Single replacements in a nanobody against a Chloroflexota Rieske protein

The target was a Rieske domain-containing protein from Chloroflexota: MTTQTVTKGKAAAQTREAAAPAPAASSEAAVKPINRREFLYYIWGASIAVFLAQTTGAIIWFALPRFREGEFGGIFVVDPATVPAVGSAPVPNPTGKYWLSHTPNGLLALNMVCTHLGCLFKWVDANARFECPCHGSKFEEDGKYIEGPAPRSLDRFAVRVITSTGVVESDASGNPVKIDGAVRIEINTGKKIKGPSAGQA

The starting nanobody, numbered sequentially along its chain, was: EVQLVESGGGLVQPGGSLRLSCAASGRTSSIYAVGWFRQAPGQEREFVALIRLSVDRTDYSDSAKGRFTISRDNAKNTVYLQMNSLKPEDTGVYFCAARVLGSSGYDYWGQGTQVTVSS

Every structure and effect on binding described here was computed, so each is a plausible guess rather than a measurement.

When we introduced Arg52→Tyr in the binder's CDR2, what we saw was far looser predicted binding. Arg52 had formed a salt bridge with target Glu141, and with tyrosine the nanobody could no longer be placed confidently on the target. A neutral ring cannot supply that charge pairing, which was probably part of the cost.

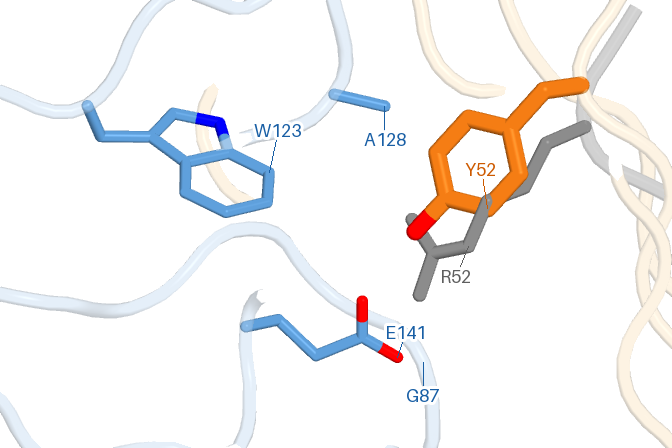
Arg52→Tyr, with the old side chain in gray, the new one in orange, and target Gly87, Trp123, Ala128 and Glu141 in blue. Throughout, dashed lines are the polar contacts of just the one model drawn; a bond that most other predictions lack is treated as absent in the text.

Predicted binding after Gly102→Leu, in CDR3, was much weaker than for the parent sequence. The glycine had no steady contact with the target and the variant had no reliable pose, so the contacts did not explain the loss. The loop may have needed glycine's small size or backbone freedom.

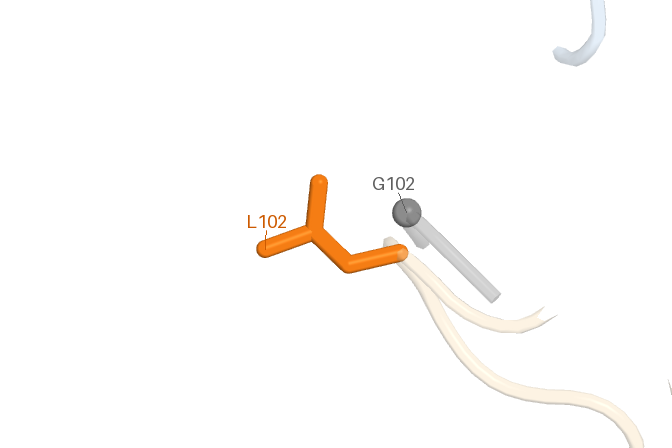
Gly102→Leu, with no target residue near enough to be drawn.

With Tyr106→Asn in place in CDR3, the modelled binder fell far short of the parent sequence. The tyrosine had rested against target Ala85 and Gly87 and hydrogen-bonded to the backbone of Val86, whereas the variant found no convincing fit. Asparagine can form hydrogen bonds too, but presumably lacked the reach and flat surface to cover this target loop.

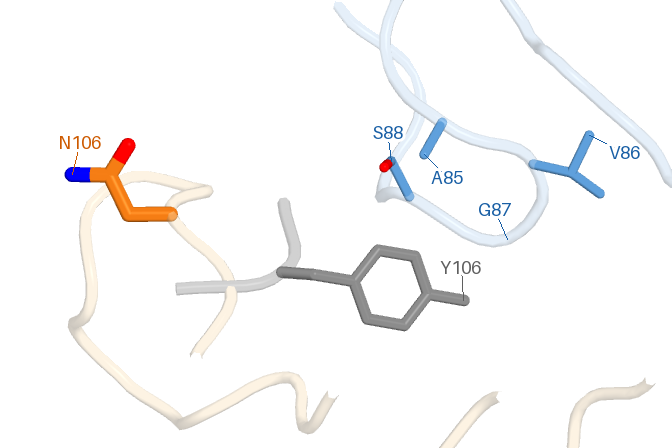
Tyr106→Asn, laid onto the parent's pose beside target Ala85, Val86, Gly87 and Ser88.

The binder with Arg52→Ser was expected to bind much less avidly than the parent sequence. Its position on the target became uncertain. Serine is short and uncharged, and so offered no substitute for the salt bridge to target Glu141.

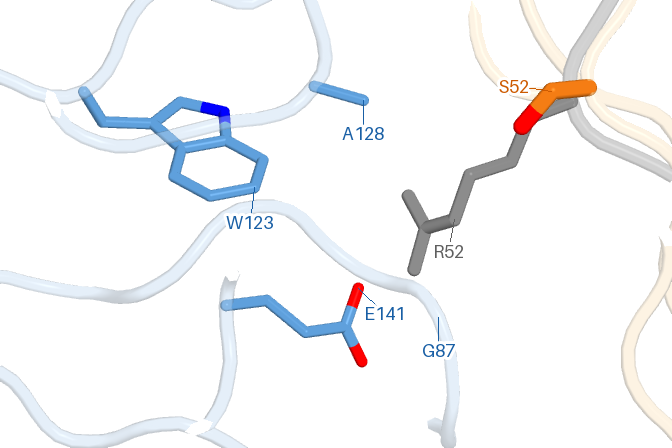
Arg52→Ser, laid onto the parent's pose near target Gly87, Trp123, Ala128 and Glu141.

With Tyr106→Glu, computed binding came out far weaker than for the parent sequence. No dependable arrangement replaced the tyrosine's contacts with target Ala85 through Gly87. As with asparagine, losing the ring was the likely problem, and a carboxylate would also be costly to bury against this uncharged stretch.

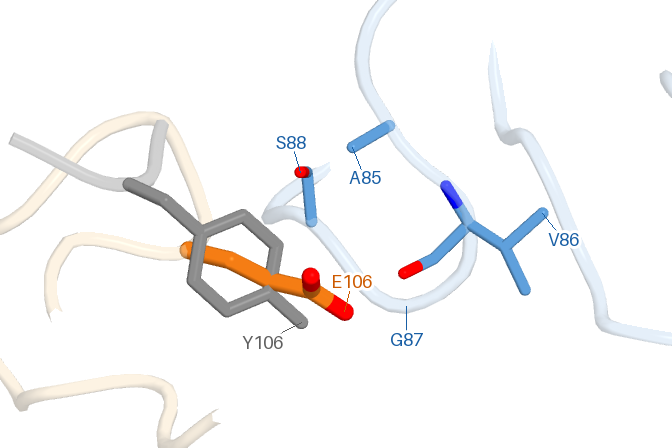
Tyr106→Glu beside target Ala85, Val86, Gly87 and Ser88.

Introducing Val55→Tyr in CDR2 gave much looser predicted binding. The valine had nestled against target Asn127 and Ala128, where a helix gives way to a strand, and the variant could not be docked with confidence. A spot that suited a compact, branched side chain may have had too little room for a ring.

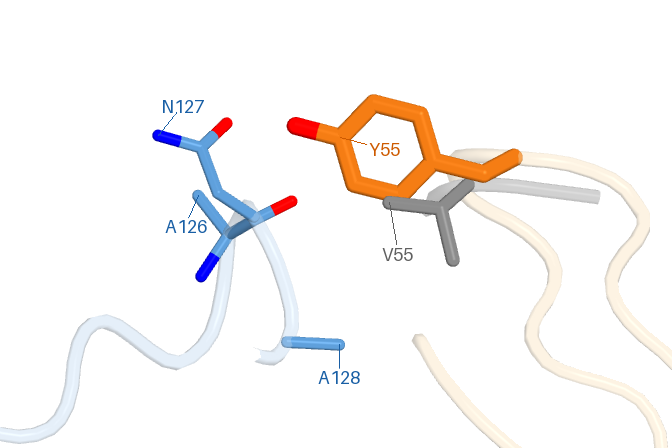
Val55→Tyr, laid onto the parent's pose next to target Ala126, Asn127 and Ala128.

Modelled binding after Val55→Trp was also far weaker. Again the fit against target Asn127 and Ala128 gave way to an ill-defined complex. Tryptophan is bulkier still, which supported the idea that space was limited here.

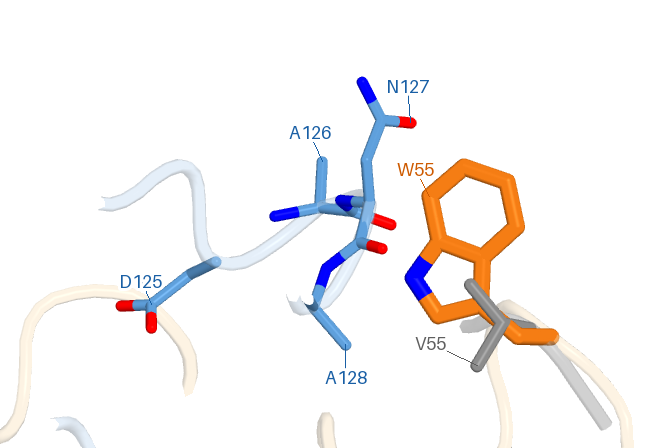
Val55→Trp, laid onto the parent's pose next to target Asp125 through Ala128.

With Arg52→Lys in place, the binder was predicted to underperform the parent sequence by a wide margin. Lysine kept the positive charge, yet no trustworthy pose emerged to preserve the bridge to target Glu141. Charge alone therefore seemed insufficient, and arginine's longer reach or flat, hydrogen-bonding guanidinium group probably mattered too.

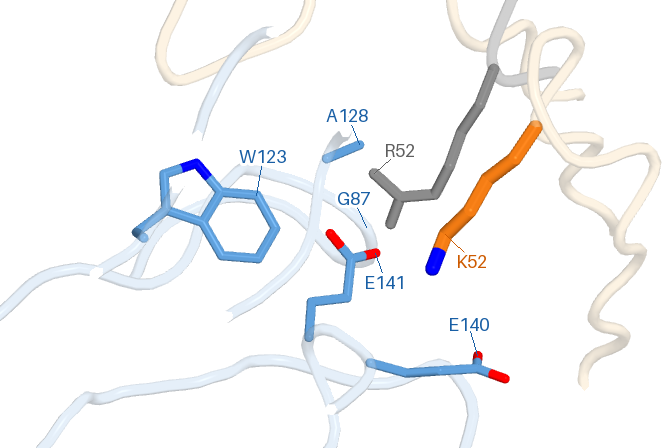
Arg52→Lys among target Gly87, Trp123, Ala128, Glu140 and Glu141.

The binder with Gly102→Arg was expected to bind less avidly than the parent sequence. Where glycine had made no lasting contact, arginine only grazed target Asp125, without forming a salt bridge. The penalty was milder than with leucine, but a nearby opposite charge apparently did not repay the loss of glycine.

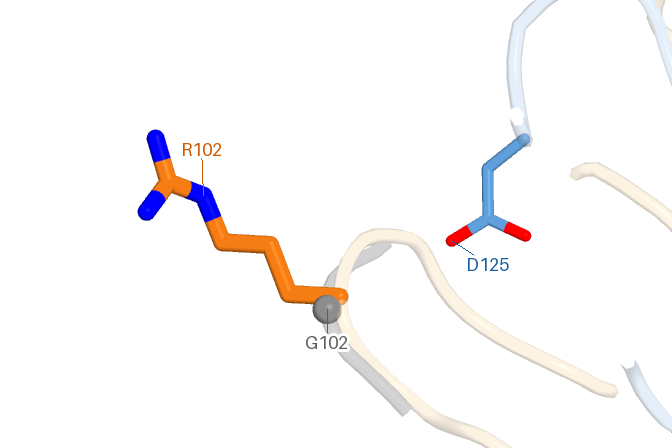
Gly102→Arg near target Asp125.

With Tyr32→Leu in CDR1, predicted binding came out stronger, and this variant became the parent sequence. The tyrosine had lain against target Asp125 and hydrogen-bonded to it, while leucine merely brushed that residue, so the contacts did not account for the gain. One possibility is that the hydrogen bond was worth little, since Asp125 already had a salt bridge to binder Arg99.

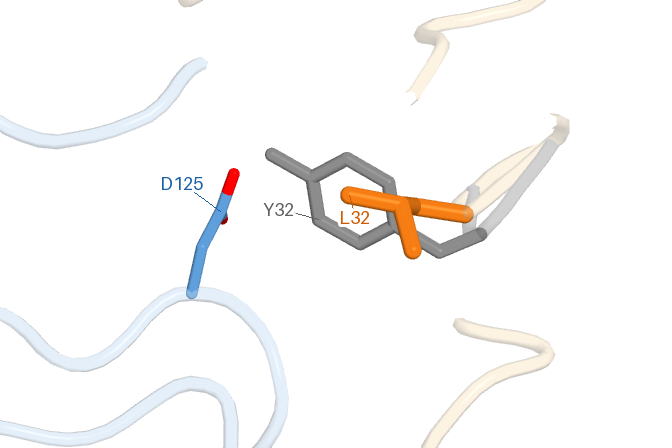
Tyr32→Leu beside target Asp125.

When we introduced Ser54→Asn in CDR2, predicted binding held about steady, and the replacement was not kept. Serine had hydrogen-bonded to the backbone of target Ala126, and asparagine reached the backbone of Asp125 as well. The added bond may only have offset the cost of stripping water from a larger polar group.

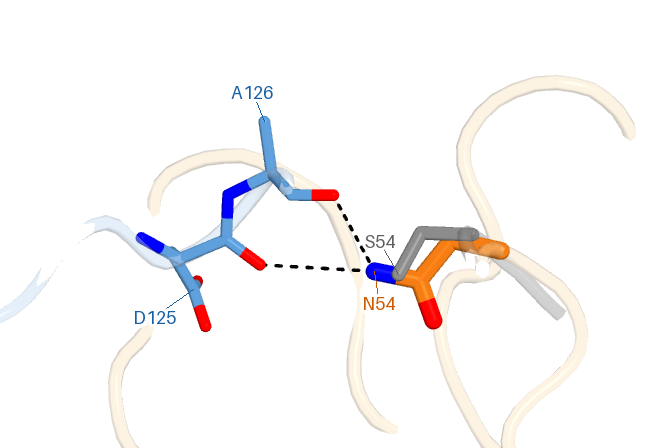
Ser54→Asn beside target Asp125 and Ala126.

Computed binding after Tyr106→Asn, now made in the parent sequence carrying Leu32, was again much weaker. In this parent the tyrosine had covered target Ala85, Val86 and Gly87 and kept its hydrogen bond to the Val86 backbone, while the variant had no settled pose. The gain in CDR1 evidently had not made this ring dispensable.

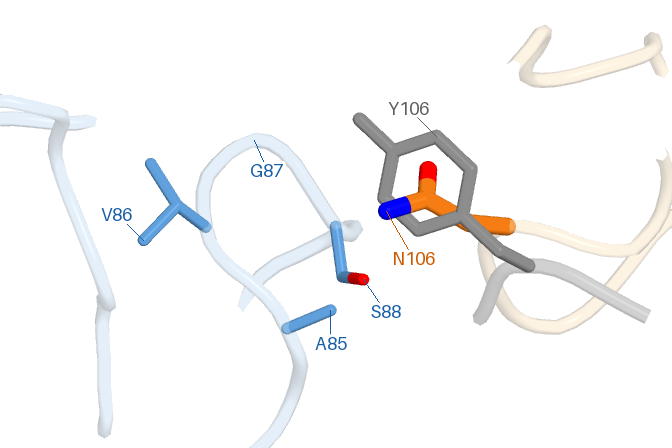
Tyr106→Asn with target Ala85, Val86, Gly87 and Ser88.

With Ala33→Thr in place in CDR1, the binder was predicted to outbind the parent sequence, and Thr33 was carried forward alongside Leu32. Alanine had made no steady contact, and threonine only lightly met target Gly87, but binder Leu50 now packed against target Val86. The benefit may have been indirect, with the slightly larger side chain helping its neighbours settle onto that target loop.

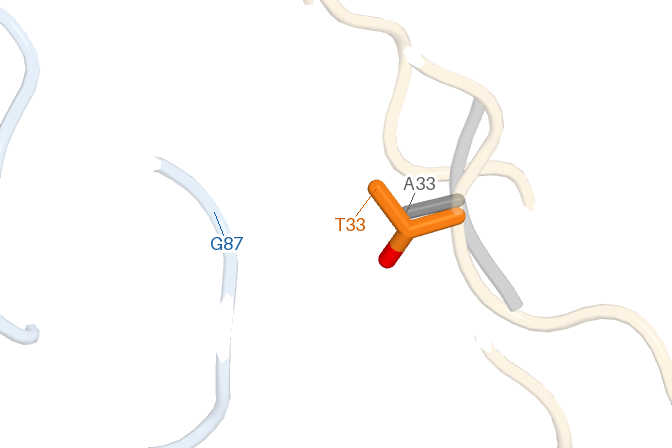
Ala33→Thr near target Gly87.

The binder with Ser104→Ala, in CDR3, was expected to bind about as avidly as the new parent sequence, and serine was retained. Both residues made the same backbone-to-backbone hydrogen bond with target Ala89. Such a bond needs no side-chain hydroxyl, which probably explained the tolerance.

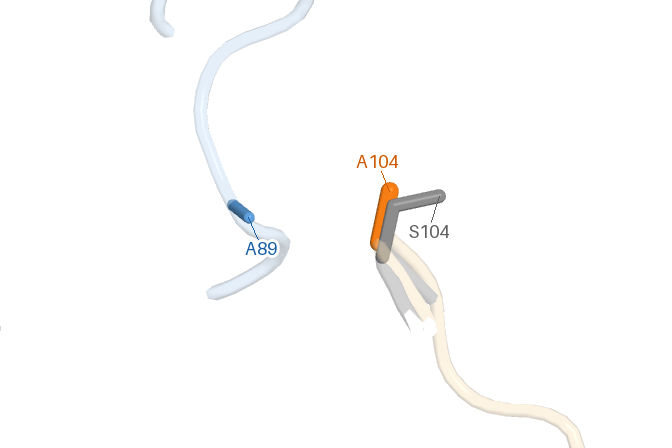
Ser104→Ala beside target Ala89.

With Arg52→His, modelled binding came out weaker than for the parent sequence. Histidine gave up the salt bridge to target Glu141 and leaned on target Ala128 instead. Binder Val55 lost its own contact with Ala128, while binder Arg57 gained a hydrogen bond to that residue's backbone, an exchange that apparently did not make up for the bridge. The loss was smaller than for the other replacements of Arg52, although those had been made in an earlier parent.

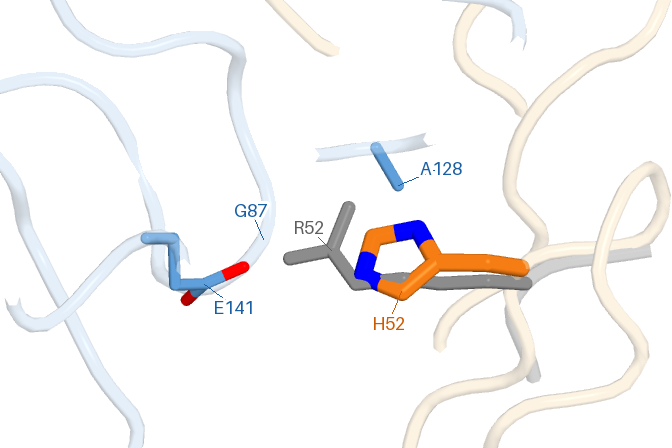
Arg52→His among target Gly87, Ala128 and Glu141.

Introducing Val55→Arg gave far looser predicted binding. In place of valine's packing, arginine hydrogen-bonded to the backbone of target Asn127 and Ala128 and formed a salt bridge with Glu140, but binder Ser54 lost its hydrogen bond to target Ala126. As with the aromatic replacements, a large side chain here probably disturbed the seating of CDR2, and the new polar contacts did not compensate.

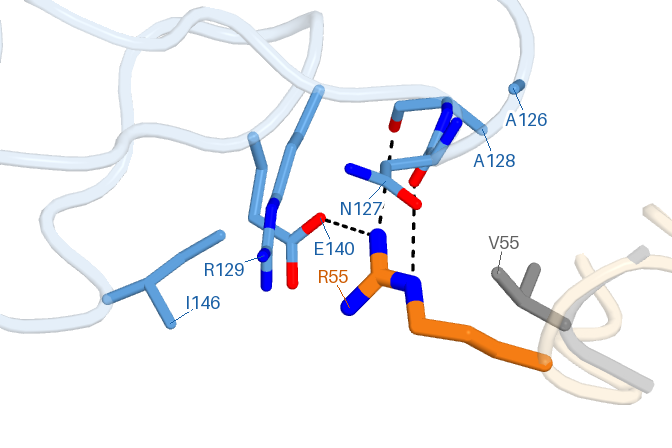
Val55→Arg among target Ala126, Asn127, Ala128, Arg129, Glu140 and Ile146.

The best design overall carried Tyr32→Leu and Ala33→Thr. It had a confidently modelled interface and was predicted to bind far better than the starting nanobody. Its sequence was: EVQLVESGGGLVQPGGSLRLSCAASGRTSSILTVGWFRQAPGQEREFVALIRLSVDRTDYSDSAKGRFTISRDNAKNTVYLQMNSLKPEDTGVYFCAARVLGSSGYDYWGQGTQVTVSS

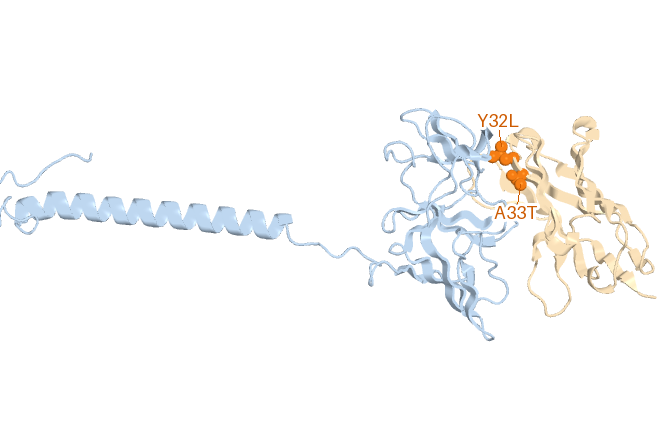
The final complex, with the target in pale blue, the binder in pale orange, and the Leu32 and Thr33 side chains as orange spheres.

Taken together, the predictions favored a binder that covered the target loop from Ala85 to Ala89 with aromatic and aliphatic side chains. Binder Tyr106 did so while also hydrogen-bonding to the backbone, and neither asparagine nor glutamate could stand in for it. Binder Phe37, Phe47 and Leu50 lay on the same loop, and Phe47 and Asp59 met target Pro104, though none of these was varied. Arginines answered the target's acidic residues, with binder Arg52 on Glu141 outperforming every replacement, including lysine, and the untested Arg99 on Asp125.

Elsewhere on the binder, the predictions favored modest side chains: leucine at 32, which rested on target Asp125 in the final model, threonine at 33, valine at 55 and glycine at 102. Position 54 accepted serine or asparagine, and position 104 serine or alanine. The changes to avoid were removing Arg52 or the Tyr106 ring and putting large residues at 55 or 102, even when they offered additional contacts.